# Editing a nanobody against a fish cystatin

Target, cystatin from Cyprinoidei: MNTEMLKCGEWTPEEPITPEEEDICLKMKSDIEKKAGVTFKAYIPLSFRTQLVSGTNHLVKVYVGVGVCVHAMIYEALPCSGRKMTVTGVQHPKIACEPLIPFGH

Starting nanobody (VHH): QVQLVETGGGLVQPGGSLRLSCTASGFDILFNRIHWVRQAPGKGLEWLSSIFALFDLKSYADSVKGRFTISRDNAKNTLYLQMNSLQPDDTAVYFCARREYPSSGEIQDYWGQGTQVTVSS

Modelled complex:
Amino acid sequence: MNTEMLKCGEWTPEEPITPEEEDICLKMKSDIEKKAGVTFKAYIPLSFRTQLVSGTNHLVKVYVGVGVCVHAMIYEALPCSGRKMTVTGVQHPKIACEPLIPFGH
Amino acid sequence: QVQLVETGGGLVQPGGSLRLSCTASGFDILFNRIHWVRQAPGKGLEWLSSIFALFDLKSYADSVKGRFTISRDNAKNTLYLQMNSLQPDDTAVYFCARREYPSSGEIQDYWGQGTQVTVSS
């Protein structure tokens, strides 16, 4: 039993970025820029939340300069689907102090 | 021209403390995430801690949480790693590193030369 595992469907608290989540943010940069309609000159992942579904949703906060962040939703498919990652939503601009609040309509 | 220089390593007895410094040049630590990483003899790289100075956002690996503290002095463009309760298995070369994601899309890590920490009685 893994006491660190979150119940399926619940979002973790907002946590400071880890190397694993940083790598995801960096890999998805161009897709996030495409949805935001802008190319970011600064791109520093700050924090994240995750939600276990059939796969994993990653909600990430990335600093993009001048006091502005982008919040992005990234779906990571299960291994049997090749762990394909898809940016499913973007909120930009966000003020840098805004908390990560799950979104998706 | 990006440069990171680690200092403060040395020989310390078990249970002792040491403070490492990482001085940056060619960029402003305020606007960049900087990591502390170590490599013990015969082992791979182990991530220890990071900071994004602009928002004072710090994170730590579980293995060092509670014993190591990352901090910074923006005026000196310098990061610190305060290491307490050191044990022989903390013996390693300690590096600071900056991860950069250039416009070309290729991930680039920039490393200092490292500073040796030896914990031995």

The site on the target combines helical residues (Pro19, Glu22, Asp23, Leu26, Lys27, Lys29), a largely hydrophobic strand surface (Ile44, Pro45, Leu46, Tyr63) and loop residues (Pro16, Ile17, Ala96). The nanobody's CDR2 covers the strands, CDR3 lies against the helical part, and CDR1 reaches target Ile17. Numbering is sequential along each chain and follows no antibody scheme.

All structures and binding changes here are computed predictions, not measurements. Each candidate is built from the running best and compared with it.

## 1. R33L

Arg33 in CDR1 touches target Ile17 and hydrogen-bonds to the backbone of target Pro45. What does R33L do to affinity?

It raises predicted affinity and becomes the running best. Leu33 keeps the Ile17 contact without the hydrogen bond. Burying a charge beside this nonpolar residue probably costs more than the bond repays.

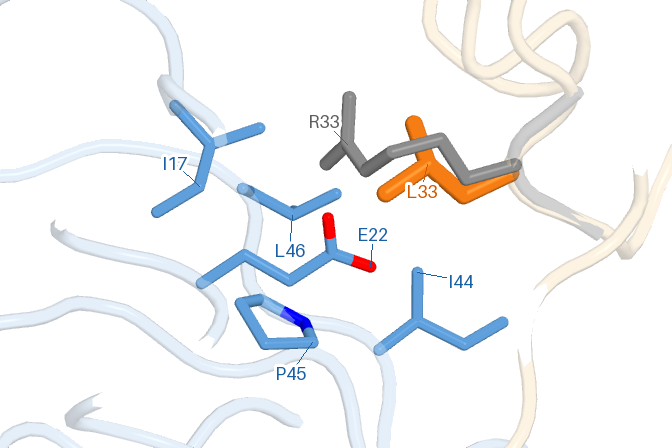
R33L near target Ile17, Glu22, Ile44, Pro45 and Leu46, with the old side chain gray, the new one orange and target residues blue. Only one of the repeated predictions is pictured each time, with dashes for its possible hydrogen bonds; the description keeps to bonds found in a majority of the models.

## 2. F52Y

Phe52 in CDR2 rests against target Ile44, Leu46 and Tyr63. Does F52Y give a better, worse or equivalent binder?

A worse one, by prediction, so Phe52 stays. Tyrosine reaches the same three residues, which suggests that its hydroxyl is poorly accommodated on this hydrophobic surface.

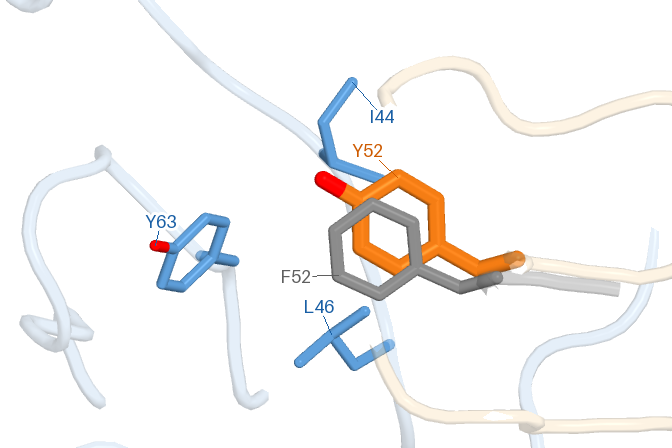
F52Y beside target Ile44, Leu46 and Tyr63.

## 3. F52R+F55L+R99H

Phe52 covers the target's strands, Phe55 in CDR2 meets target Leu46, Tyr63 and Ala96, and Arg99 in CDR3 forms a salt bridge with target Asp23. Is F52R+F55L+R99H beneficial?

No, it is predicted to be highly detrimental and is dropped. The variant cannot be placed reliably on the target. A charge on the hydrophobic patch, a missing ring and a weakened ion pair could each contribute.

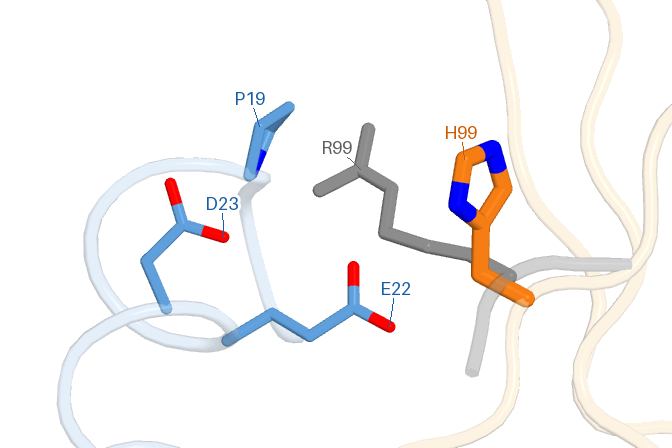
R99H near target Pro19, Glu22 and Asp23, with the variant overlaid on the earlier design's pose.

## 4. P102G

Pro102 in CDR3 has no lasting contact with the target. What does P102G do to affinity?

Nothing meaningful: predicted affinity holds steady, and the running best keeps proline. Glycine makes no consistent contact either, and its added flexibility brings no evident gain.

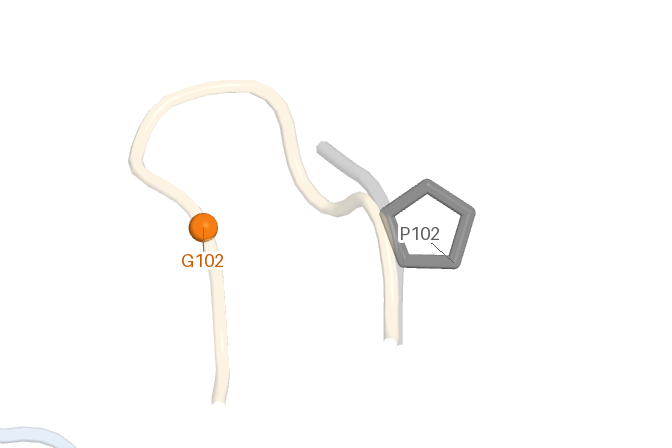
P102G, with the old binder overlaid on the new pose and no target residue near enough to draw.

## 5. L33H

The binder's Leu33 leans on target Ile17. Is L33H better, worse or equivalent?

It is computed to be far worse, and leucine remains. No dependable binding arrangement emerges. A rigid, polar ring may offer neither leucine's nonpolar fit nor arginine's reach to the target backbone.

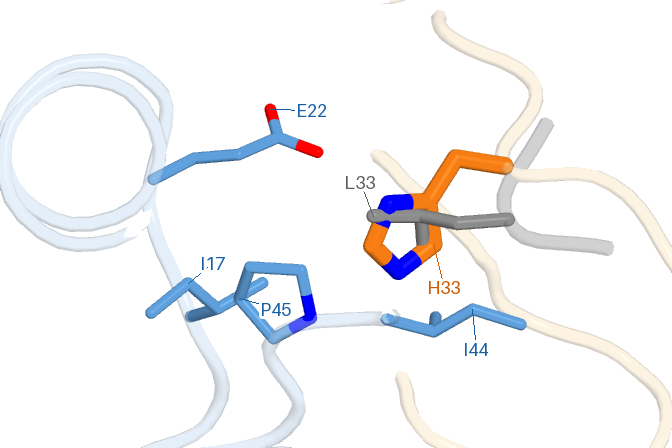
L33H near target Ile17, Glu22, Ile44 and Pro45.

## 6. N32Y+Y101A+D109S

Tyr101 in CDR3 touches target Leu26, while Asn32 in CDR1 and Asp109 in CDR3 have no regular target partner. Does N32Y+Y101A+D109S benefit engagement?

Yes, the predicted benefit is large, and all three edits enter the running best. Ala101 nestles against target Leu26 and Lys29, with a backbone hydrogen bond to the latter. Tyr32 grazes target Ile44, Ser109 stays unengaged, and binder Arg99 gains contact with target Glu22. A smaller residue at 101 may let CDR3 settle closer, but no single edit can be credited.

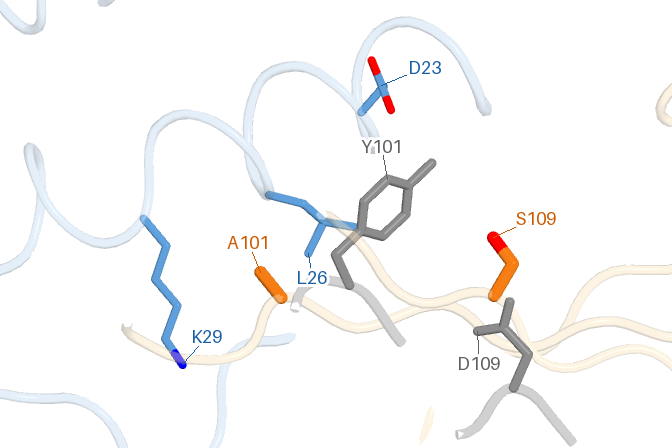
Y101A and D109S with target Asp23, Leu26 and Lys29.

## 7. P102G

The binder's Pro102, now following alanine, still lacks a stable target contact. What does P102G do to affinity here?

It raises modelled affinity and is carried forward. Gly102 itself finds no partner, but binder Tyr32 now sits firmly against target Ile44. Backbone freedom may help the altered loop settle. The same edit was neutral in candidate 4, so its value depends on the surrounding sequence.

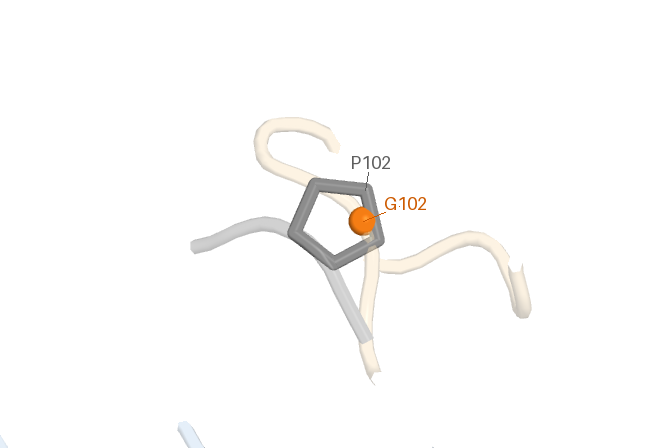
P102G, with no target residue close enough to show.

## 8. F31D

Phe31 in CDR1 only brushes target Ile44. Does F31D make a better, worse or equivalent binder?

An equivalent one in the prediction, so Phe31 stays. Aspartate has the same marginal contact, suggesting that the ring contributes little.

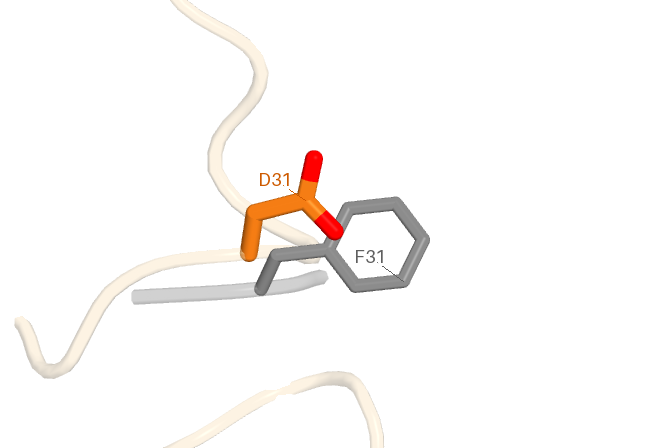
F31D, with no target residue in drawing range.

## 9. S103E

Ser103 in CDR3 makes no persistent target contact. Can S103E be regarded as beneficial?

No, it is predicted to be inconsequential and is not kept. Glutamate also goes unpaired, its charge probably remaining in solvent.

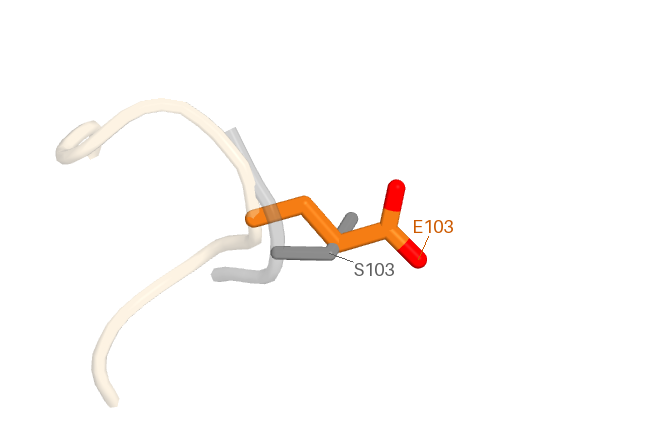
S103E, with no target residue near enough to appear.

## 10. L33R+F52M+F55W

Binder Leu33 meets target Ile17. Binder Phe52 and Phe55 share target Leu46 and Tyr63, and reach target Ile44 and Ala96 respectively. What does L33R+F52M+F55W do to affinity?

It sharply lowers predicted affinity, and the running best stands. Arg33 touches Ile17 and regains its bond to the target's Pro45 backbone, but Met52 holds only Ile44 and Trp55 loses Ala96. Binder Ser59 and Arg99 also lose packing against target Pro16 and Glu22, respectively. Candidate 1 suggests that arginine explains part of the decline, and thinner coverage of the strands may add to it.

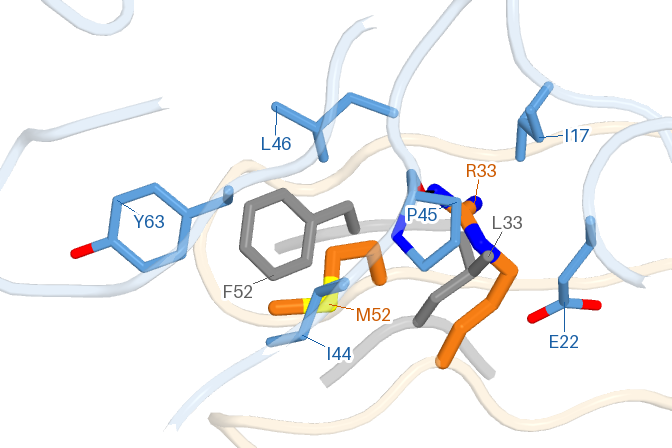
L33R and F52M among target Ile17, Glu22, Ile44, Pro45, Leu46 and Tyr63.

## 11. F31Y

The binder's Phe31 lies just within reach of target Ile44. Is F31Y better, worse or equivalent?

Computed binding is equivalent, and the edit is set aside. Tyrosine likewise skims Ile44. The hydroxyl that is costly at position 52 seems harmless here, probably because this position lies at the rim.

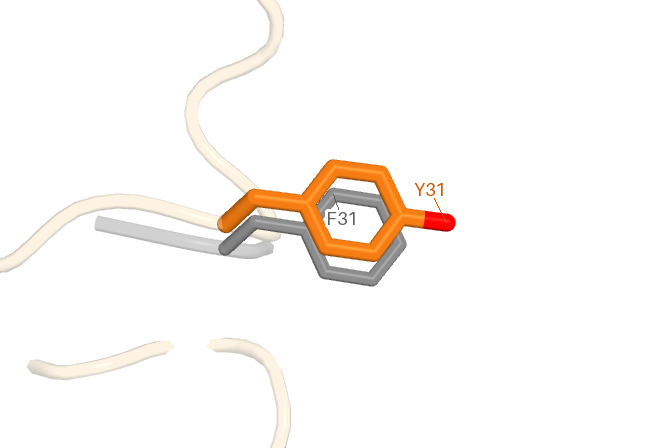
F31Y, with no target residue close enough to draw.

## 12. A101Q

The binder's Ala101 fits against target Leu26 and Lys29. Is A101Q beneficial for engagement?

No, it is predicted to be detrimental, so alanine stays. Glutamine keeps the Lys29 contact but trades packing against Leu26 for a hydrogen bond to its backbone. A compact nonpolar fit appears to be worth more than that bond.

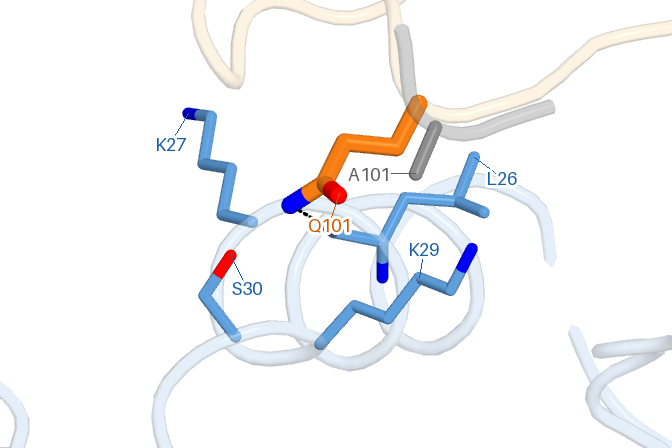
A101Q beside target Leu26, Lys27, Lys29 and Ser30.

## 13. L33K+K58Q+I107W

Binder Leu33 contacts target Ile17, Lys58 in CDR2 has no settled target partner, and Ile107 in CDR3 lies against target Asp23, Leu26 and Lys27. What does L33K+K58Q+I107W do to affinity?

Expected affinity falls steeply, and the candidate is discarded. Its position on the target is too uncertain to assign contacts. Charge at 33 and bulk at 107 are plausible causes, though the edits are not separated.

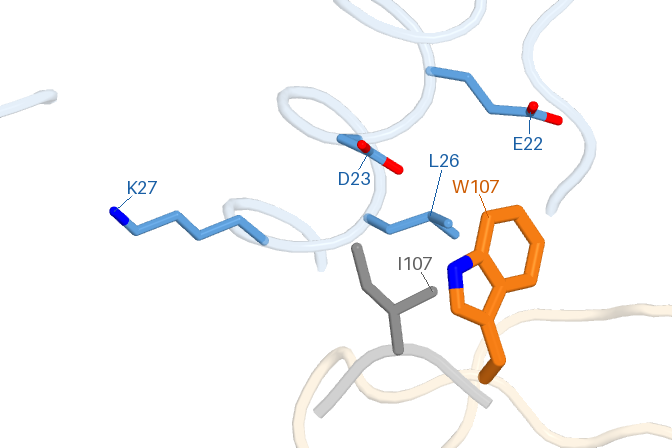
I107W with target Glu22, Asp23, Leu26 and Lys27.

## 14. F55Y

The binder's Phe55 spans target Leu46, Tyr63 and Ala96. Does F55Y give a better, worse or equivalent binder?

The two are predicted to be equivalent, and Phe55 remains. Tyrosine keeps Tyr63 and Ala96 but loses Leu46. This position may leave more room for a hydroxyl than position 52 does.

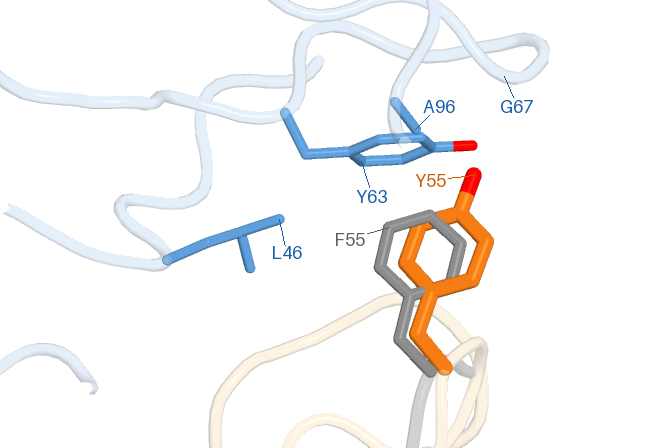
F55Y near target Leu46, Tyr63, Gly67 and Ala96.

## 15. K58F

The binder's Lys58 does not consistently touch the target. Can K58F be counted as beneficial?

No, its modelled effect is negligible, and lysine is retained. The ring makes glancing contact with target Pro16, apparently too little to matter.

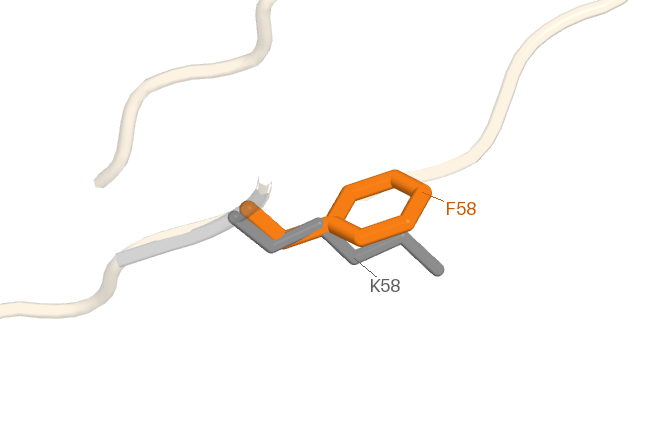
K58F, with no target residue near enough to show.

## 16. I107F

The binder's Ile107 sits against target Asp23, Leu26 and Lys27. What does I107F do to affinity?

It lowers predicted affinity, so isoleucine stays. Phenylalanine keeps Asp23 and Leu26 but loses Lys27, and binder Tyr32 loses its close fit with target Ile44. The larger ring may shift how the nanobody sits.

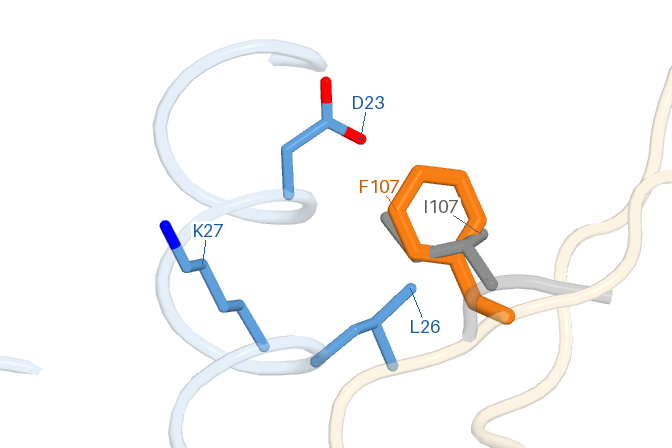
I107F beside target Asp23, Leu26 and Lys27.

## The final design and what the target favors

The overall best is candidate 7, which carries N32Y+R33L+Y101A+P102G+D109S. It is predicted to bind far better than the start, with a confidently modelled interface.

Final nanobody: QVQLVETGGGLVQPGGSLRLSCTASGFDILFYLIHWVRQAPGKGLEWLSSIFALFDLKSYADSVKGRFTISRDNAKNTLYLQMNSLQPDDTAVYFCARREAGSSGEIQSYWGQGTQVTVSS

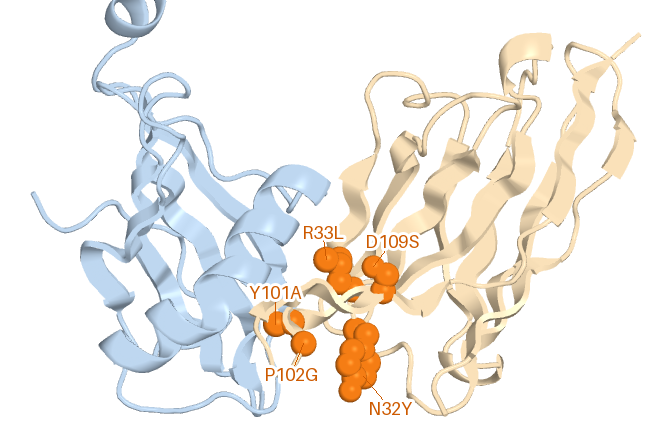
The final complex, with the target pale blue, the binder pale orange and side chains that differ from the start as orange spheres.

Over the target's strands, the predictions favor hydrophobic cover: phenylalanine at binder position 52 and phenylalanine or tyrosine at 55, accompanied by Tyr32, Leu54 and Leu57. Against target Ile17, they prefer leucine at 33 to arginine and especially to histidine.

Along the helical part, they favor compact nonpolar side chains, alanine at 101 and isoleucine at 107, around target Leu26, with glycine at 102 helping in this setting. Binder Arg99 forms salt bridges with target Glu22 and Asp23, and binder His35 hydrogen-bonds to that glutamate. Binder Trp47 and Ser59 rest on target Pro19 and Pro16, respectively. None of these four binder residues is tested alone.

Binder positions 31, 58 and 103 are indifferent to the edits tried there singly. The predictions argue against a hydroxyl at 52, polar or charged residues at 33, larger side chains at 101 or 107, and giving up a close nonpolar fit merely to gain a hydrogen bond.